# An antibody Fv against a Deinococcus DUF3060 protein

A methionine just beyond a proline–glycine loop marked the site on the target, a DUF3060 domain-containing protein from Deinococcus. The starting antibody Fv covered it with heavy-chain isoleucines and extended across the neighboring strands.

Target sequence: MNLRTSRMAALLGTLLGGTFLSLGSAQVVTMTLPGMGQMMSGTDGQRTLTCNNDAVTLSGSNNQLTLKGSCTQVVVNGNKNVVKVATVGQIVVHGNQNTVSWSRSLKGTAPVVKQSGSGNKVGKQ

Starting Fv: VH: QVQLQESGPGLVKPSQTLSLTCSFSGFSLDDGTNIVGWIRQPSGKGLEWLAHINYKDEPFYNPSLKSRLTISKDTSKNQVSLKITSVTAADTAVYFCARLTRIVISITSWGQGTLVTVSS VL: DIQMTQSTSSLSASVGDRVTITCRASQSIAMALNWYQQKPGKAVKLLIYWAKFLLSGVPSRFSGSGSGTDYTLTISSLQQEDFATYFCQQLFQPPSTFGQGTKLEIK

Computed backbone of the complex, before any changes:
Amino acid sequence: MNLRTSRMAALLGTLLGGTFLSLGSAQVVTMTLPGMGQMMSGTDGQRTLTCNNDAVTLSGSNNQLTLKGSCTQVVVNGNKNVVKVATVGQIVVHGNQNTVSWSRSLKGTAPVVKQSGSGNKVGKQ
Amino acid sequence: QVQLQESGPGLVKPSQTLSLTCSFSGFSLDDGTNIVGWIRQPSGKGLEWLAHINYKDEPFYNPSLKSRLTISKDTSKNQVSLKITSVTAADTAVYFCARLTRIVISITSWGQGTLVTVSS
Amino acid sequence: DIQMTQSTSSLSASVGDRVTITCRASQSIAMALNWYQQKPGKAVKLLIYWAKFLLSGVPSRFSGSGSGTDYTLTISSLQQEDFATYFCQQLFQPPSTFGQGTKLEIK
Repeated sequence: MNLRTSRMAALLGTLLGGTFLSLGSAQVVTMTLPGMGQMMSGTDGQRTLTCNNDAVTLSGSNNQLTLKGSCTQVVVNGNKNVVKVATVGQIVVHGNQNTVSWSRSLKGTAPVVKQSGSGNKVGKQ
Repeated sequence: QVQLQESGPGLVKPSQTLSLTCSFSGFSLDDGTNIVGWIRQPSGKGLEWLAHINYKDEPFYNPSLKSRLTISKDTSKNQVSLKITSVTAADTAVYFCARLTRIVISITSWGQGTLVTVSS
Repeated sequence: DIQMTQSTSSLSASVGDRVTITCRASQSIAMALNWYQQKPGKAVKLLIYWAKFLLSGVPSRFSGSGSGTDYTLTISSLQQEDFATYFCQQLFQPPSTFGQGTKLEIK
């Protein structure tokens, strides 16, 4: 149910006296509130998550998210996020220039789509 | 506009069952975006989450109270109800109904609360 | 359970002041933290979700910051309508828990 992603080994190398490149910052926080799904938050992040017949929410900018399995709902809040989802029932997008592509609908031929903002693209792969 | 209103008995005797109802408007439980739950605040104390129920009729309870709680919904009436069995003075509190949304994974609307006093 | 501590239970301030309210978690909560405003006789309002995101319709004088265990709510220029009690809430692990509140009063 819960998915956690920590910062990469580059931060650990810095603590041990190594010199490492500055990291982009994105964190995936798997919320453990039952029935609320998973949350990804960040900037310039890249993650793959499995929905497990539940919802996933992405908040932030310039993130790339790949969603496997079946999602009841995918919510995108922010700007310039790119989301690929295998199977989905509902897609909600708030913000600008987000792209959400889906492969299969959970019910019927297409998911329910709600959008606000400008420059967003939601369509089948 | 989203509104939530709690109704309850005001006064309950110890060992009885406390029954609360939340009536809401401005949103629906049909699509799974909205989840309704209960939070209480004993006098002079912090807020305590009690329970919530999702669109699949799956209840979720605070583990410390789970054996005494039952949450249910009536989607056609836009109502969510909570029962607490075997009440004691420790159950005296203001009880709030709350709407959670998956859009921000947060409580976005609260009722004004209803005071329930457990007293002989 | 994760304990949420607001070390100041009451804070006095004047209109126009910059006010900071703090909240500490008993373990890292990875920014899964909300801020609420409560006034007597009024419904509780969400101000900040996930530590730093301002809810639509909340005045821009409110801001949130923090990471790990330490989080703050800041009001940059206090207005008359901002005198209220402020609560934090963690959503990192069940049961979700709240701070005891900080009451902001007129000096």

All structures were generated by computation, and effects on binding were predicted from them rather than measured. Binder residues are labeled heavy or light and numbered sequentially along each chain. Each variant was made from the baseline, the best design up to that point, and compared with it.

Variant 1. Valine was put in place of light Leu91, a CDR-L3 residue that grazed target Met31, Thr32 and Leu33. With valine there, predicted binding was weaker than for the baseline. No reliable bound arrangement emerged, so the cause remained uncertain.

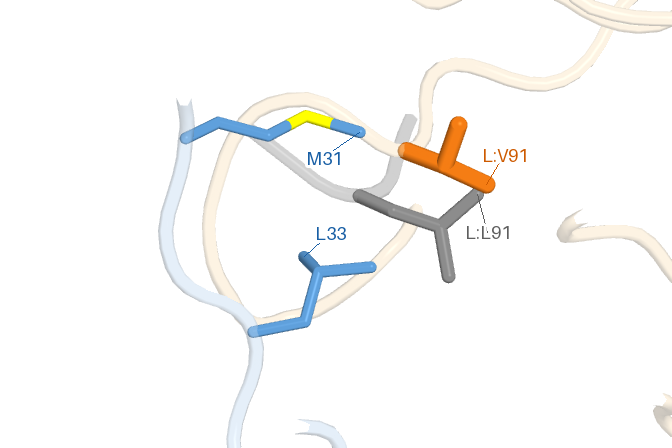
Valine in place of light Leu91 near target Met31 and Leu33, with the old side chain gray, the new one orange and target residues blue. Throughout, dashed lines are the polar contacts of just the one model drawn; the text counts only contacts that most of the models share.

Variant 2. Valine took the place of heavy Phe60, whose ring in CDR-H2 rested on target Pro34 and Gly35. Engagement with the target was expected to fade. The complex could not be modeled with confidence, but a small branched side chain would plausibly cover this loop less well than a flat ring.

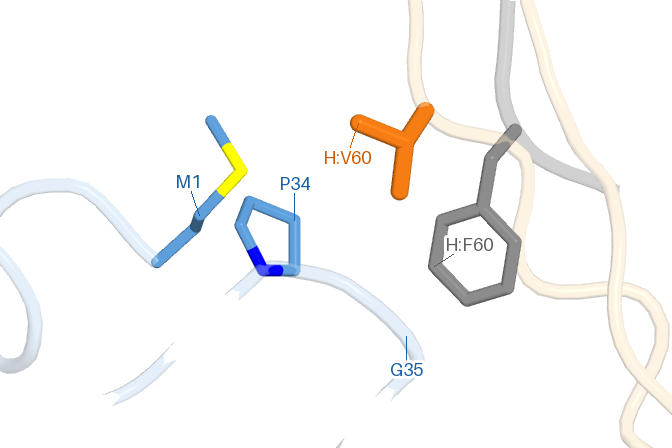
Valine in place of heavy Phe60, with target Met1, Pro34 and Gly35.

Variant 3. Threonine was tried in place of light Leu91, at the fringe of target Met31, Thr32 and Leu33. Introducing it lowered the predicted affinity, and the binder's placement was again uncertain. Both valine and threonine are shorter than leucine and branch closer to the backbone, which suggested that shape mattered here.

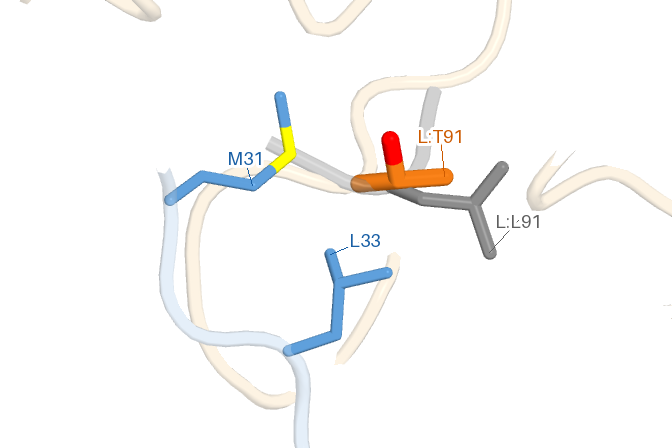
Threonine in place of light Leu91, with target Met31 and Leu33.

Variant 4. Methionine was put in place of heavy Arg102 in CDR-H3, whose backbone hydrogen-bonded to target Thr57. The mutation was predicted to strengthen binding and entered the baseline. The methionine settled against target Met36, as did heavy Tyr55, while heavy Asn54 met target Gly35 and the heavy Asp31 backbone bonded to target Gln90. Heavy Ile105 lost target Met36, and light Trp50 lost target Val29. A flexible, uncharged side chain probably suited the nonpolar patch better than arginine.

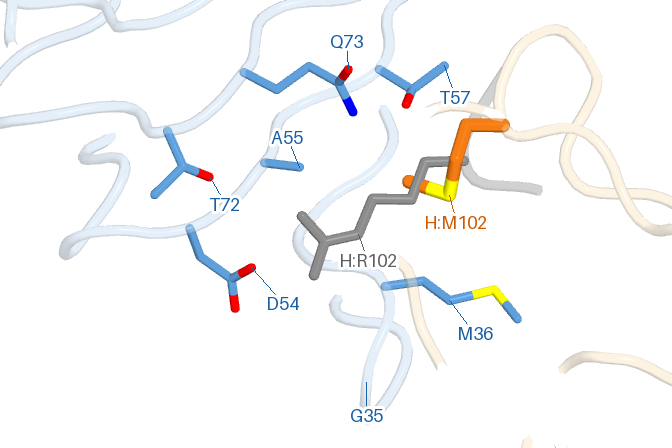
Methionine in place of heavy Arg102, with target residues including Gly35, Met36 and Thr57.

Variant 5. This variant had glutamine in place of heavy Thr33, which skimmed target Gln73, Gln90 and Val92, and phenylalanine in place of light Pro94, which lay against target Pro34. With both present, computed binding was far weaker. The glutamine made only glancing contacts, and the phenylalanine still met Pro34. Heavy His52 gained a hydrogen bond to that proline's backbone, but heavy Asp31, Gly32 and Asn54 lost theirs to the target. Those losses may have been responsible, though neither mutation could be singled out.

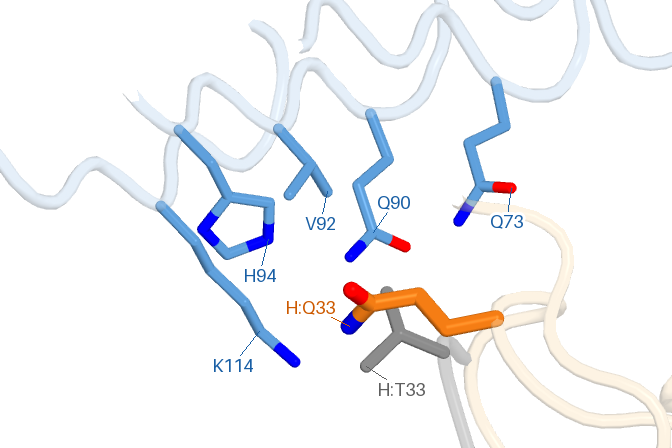
Glutamine in place of heavy Thr33, with target Gln73, Gln90, Val92, His94 and Lys114.

Variant 6. Valine took the place of heavy Ile103, which leaned on target Asn77 and His94 and hydrogen-bonded to Asn77 through its backbone. The variant's predicted engagement declined. Valine touched the same residues without the hydrogen bond, while light Trp50 regained target Val29. Isoleucine's extra carbon may have helped seat the backbone for that bond.

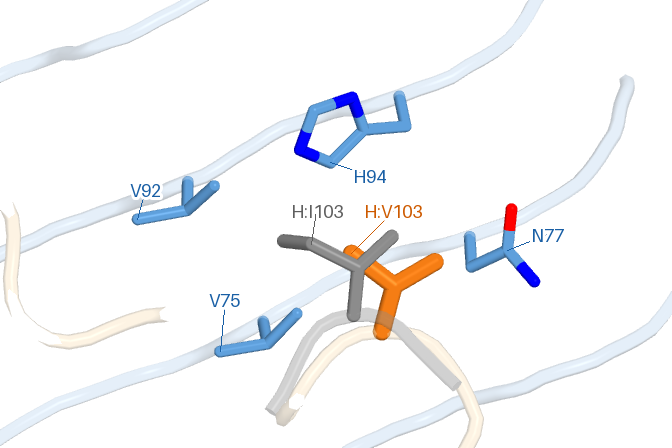
Valine in place of heavy Ile103, with target Val75, Asn77, Val92 and His94.

Variant 7. Tyrosine in place of heavy Asn54 was paired with glutamine in place of light Phe92. The asparagine had touched target Gly35 and bonded to its backbone, and the phenylalanine had rested on target Met31. Introducing the pair sharply lowered the predicted affinity. No dependable structure resulted, leaving open whether the lost amide, the lost ring or the added bulk was the cause.

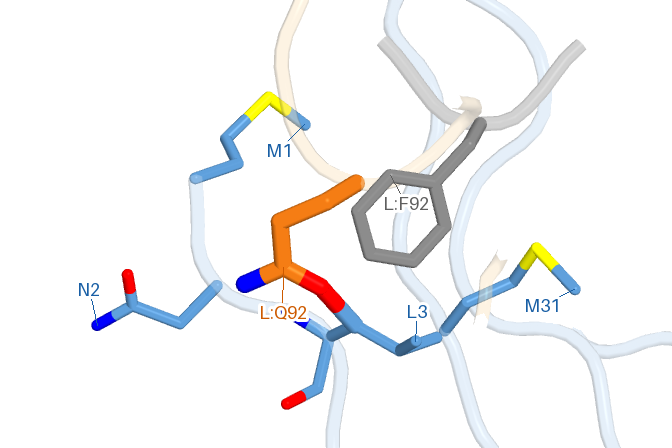
Glutamine in place of light Phe92, with target Met1, Asn2, Leu3 and Met31.

Variant 8. Valine was put in place of light Met31, which had no lasting target contact, and lysine in place of light Phe92, which lay on the target's Met31. Together they were predicted to strengthen binding, and both were carried forward. The valine met target Val29, while the lysine only brushed target Met31 through Pro34. The new nonpolar contact may have helped, but the credit could not be divided.

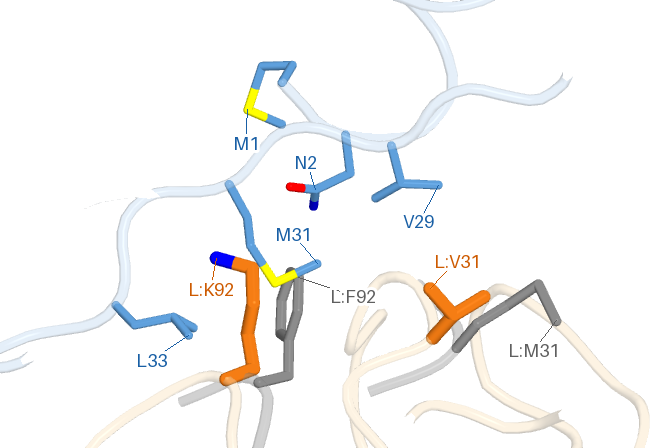
Lysine in place of light Phe92 and valine in place of light Met31, with target residues including Val29, Met31 and Leu33.

Variant 9. Glutamine took the place of light Lys92, which lay loosely along target Met31 through Pro34. With this mutation, modeled binding was far weaker than for the baseline. Glutamine grazed only target Thr32. Such faint contacts did not explain so large an effect, although the result suggested that the same glutamine had contributed to the loss in variant 7.

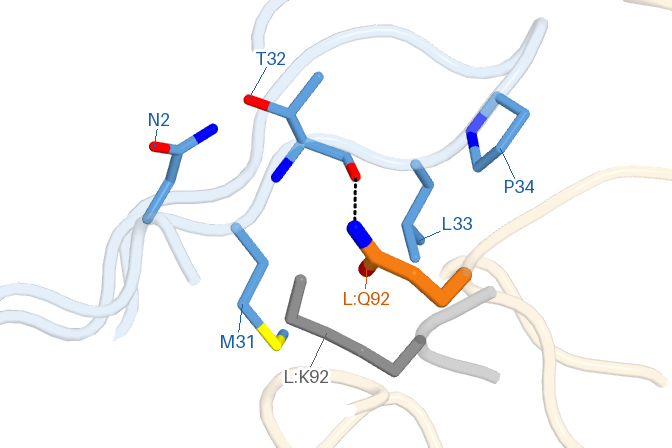
Glutamine in place of light Lys92, with target Asn2, Met31, Thr32, Leu33 and Pro34.

Variant 10. Valine was tried in place of heavy His52, which in this baseline pressed against target Met36. Engagement was predicted to fall steeply. Valine found no consistent partner on the target, and heavy Asn54 and Phe60 lost their respective hydrogen bond and packing at target Gly35, though light Pro94 reached target Thr32. The histidine ring probably both covered Met36 and supported its CDR-H2 neighbors.

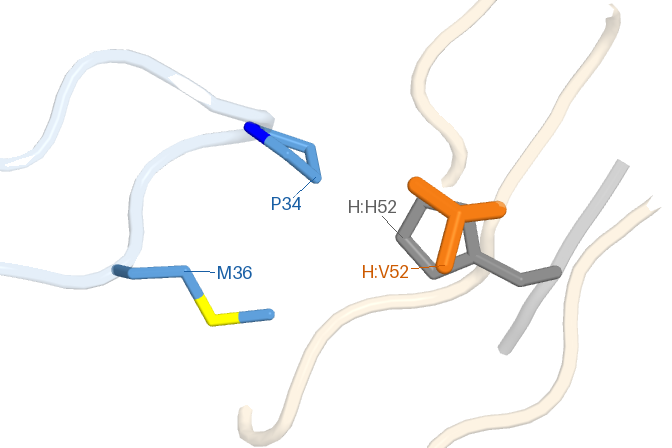
Valine in place of heavy His52, with target Pro34 and Met36.

Variant 11. Tyrosine was put in place of light Val31, the CDR-L1 residue touching target Val29. Introducing it reduced the computed affinity. The ring kept Val29 and also reached target Gln27, so the contacts did not account for the decline. A compact side chain may simply have been easier to accommodate.

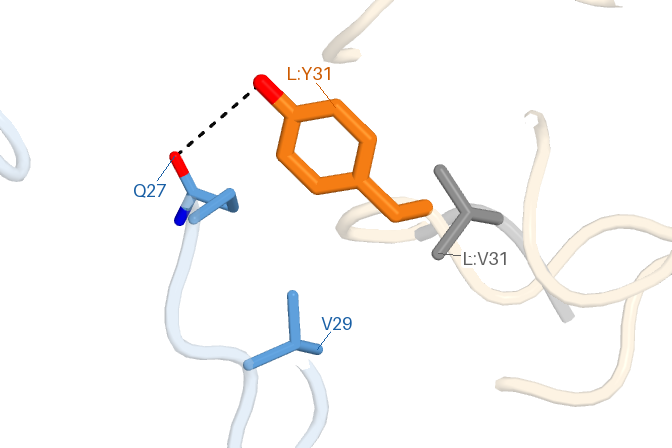
Tyrosine in place of light Val31, with target Gln27 and Val29.

Variant 12. Leucine took the place of heavy Gly32 in CDR-H1, whose backbone hydrogen-bonded to target Gln73. The mutation was predicted to improve binding and joined the baseline. Leucine kept that bond and laid its side chain against target Gln90, which lost its bond to the heavy Asp31 backbone. Heavy Tyr55 switched its hydrogen bonds from target Ala55 and Thr72 to the backbone of target Met36 and Gly37. The gain plausibly came from covering surface that glycine had left open.

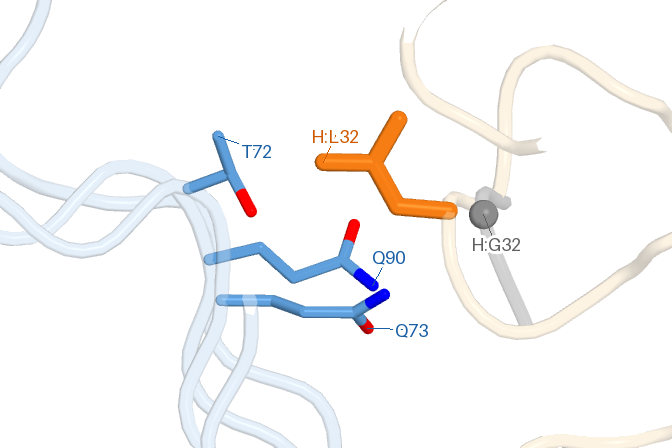
Leucine in place of heavy Gly32, with target Thr72, Gln73 and Gln90.

Variant 13. Lysine was put in place of heavy Glu58, which made no persistent contact with the target. With the charge reversed, predicted binding was about the same, and the baseline kept glutamate. Lysine also stayed clear of the target, which probably explained the indifference, although heavy Tyr55 lost its bond to the target Met36 backbone.

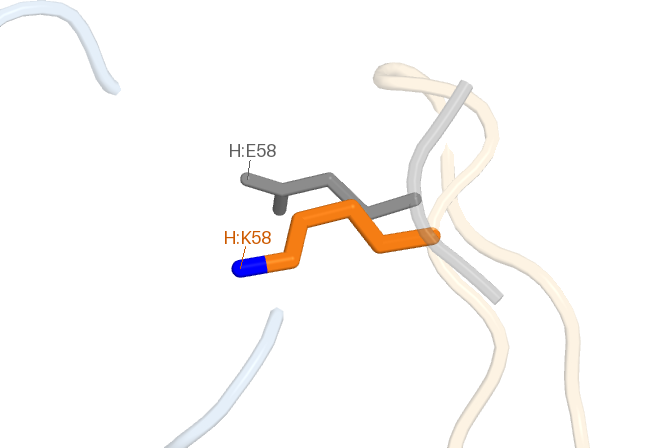
Lysine in place of heavy Glu58, with no target residue near enough to be drawn.

Variant 14. Leucine in place of heavy Asn54 was combined with tyrosine in place of heavy Phe60. The asparagine had bonded to the backbone of target Gly35, and the phenylalanine had covered the same glycine. Predicted engagement dropped greatly. The binder shifted, bringing both new side chains onto target Pro34 and the tyrosine onto target Leu33 as well. Contacts formed with target Thr30 through Thr32, but heavy Tyr55 lost target Met36 and Gly37. A disturbed grip around Gly35 was the likely cause, attributable to either mutation or both.

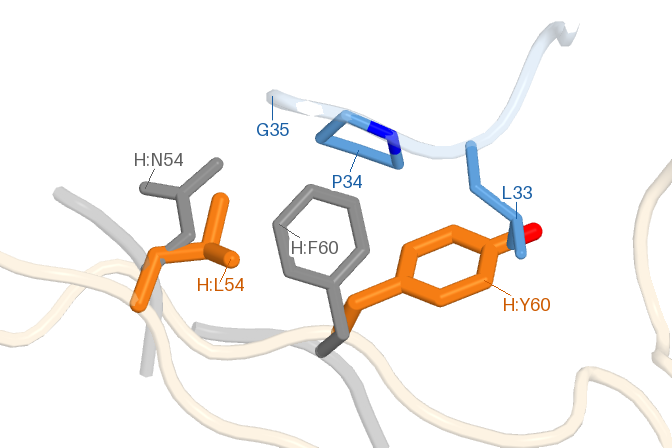
Tyrosine in place of heavy Phe60 and leucine in place of heavy Asn54, with target Leu33, Pro34 and Gly35.

Variant 15. Tryptophan took the place of light Ser96, a CDR-L3 residue with no regular target contact. Introducing it raised the predicted affinity, and it was retained. The indole reached target Met36 and heavy Ile105 returned to that residue, while heavy Tyr55 gave up its bond to the Met36 backbone. The large ring probably filled space beside the methionine, whose polarizable sulfur pairs well with aromatic groups.

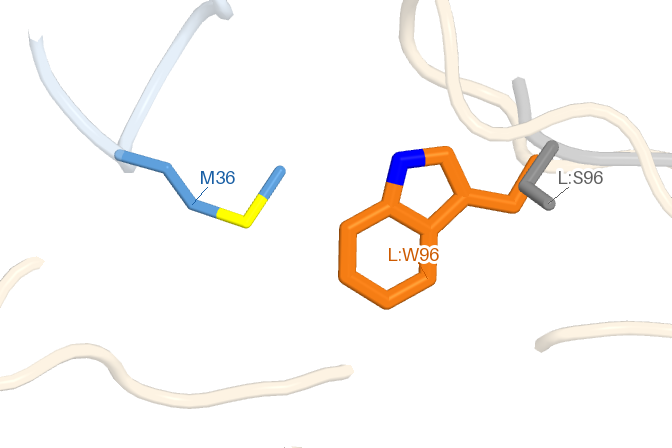
Tryptophan in place of light Ser96, with target Met36.

Variant 16. Tryptophan was put in place of heavy Ile35, a CDR-H1 residue that sat against target Met36. The mutation was predicted to weaken binding greatly. The ring touched target Gly35 and Met36, but heavy Tyr55 left Met36 and bonded to target Ala55 and Thr72. Heavy Asp31 lost its bond to target Gln90, and heavy Leu32 its packing against target Gln73. Extra bulk in an occupied space had probably displaced these neighbors.

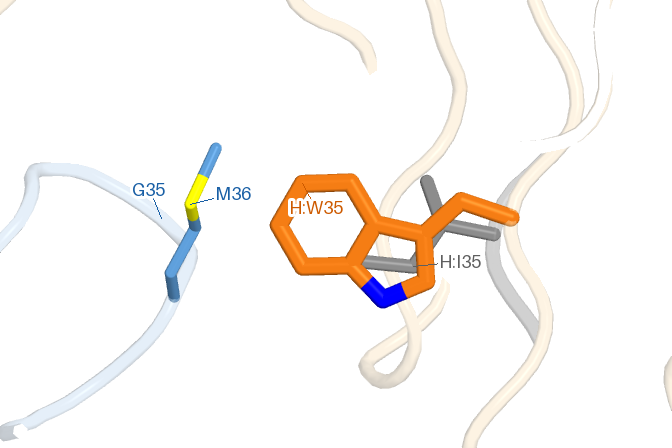
Tryptophan in place of heavy Ile35, with target Gly35 and Met36.

The best design was variant 15, predicted to bind far better than the starting Fv and with a confidently modeled interface. It carried heavy Leu32 and Met102 together with light Val31, Lys92 and Trp96.

Final Fv: VH: QVQLQESGPGLVKPSQTLSLTCSFSGFSLDDLTNIVGWIRQPSGKGLEWLAHINYKDEPFYNPSLKSRLTISKDTSKNQVSLKITSVTAADTAVYFCARLTMIVISITSWGQGTLVTVSS VL: DIQMTQSTSSLSASVGDRVTITCRASQSIAVALNWYQQKPGKAVKLLIYWAKFLLSGVPSRFSGSGSGTDYTLTISSLQQEDFATYFCQQLKQPPWTFGQGTKLEIK

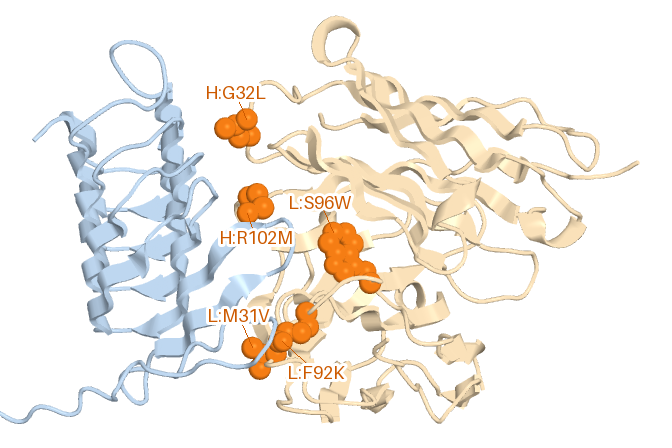
The whole final complex, with the target pale blue, the binder pale orange and side chains that differ from the start as orange spheres.

Above all, the predictions favored a fitted enclosure of nonpolar and aromatic side chains around target Met36, supplied by heavy Ile35, Tyr55, Leu100, Met102 and Ile105 and light Trp96. At the adjoining target Pro34 and Gly35, they favored keeping the hydrogen-bonding amide of heavy Asn54 and the rings of heavy Phe60 and light Pro94, with heavy His52 nearby. On the strands, heavy Leu32 and Ile103 each combined aliphatic packing with a backbone hydrogen bond, to target Gln73 and Asn77 respectively, while light Trp50 covered target Met31, Leu33 and Met39.

At the rim, the predictions preferred light Leu91 to shorter branched residues, light Lys92 to glutamine and light Val31 to tyrosine. They argued against shrinking heavy His52, Phe60 or Ile103 to valine, and against the paired mutations that broke the bond to target Gly35. Added bulk was favored where it appeared to fill a gap, as at heavy 32 and light 96, and disfavored where it appeared to crowd an existing fit, as at heavy 35.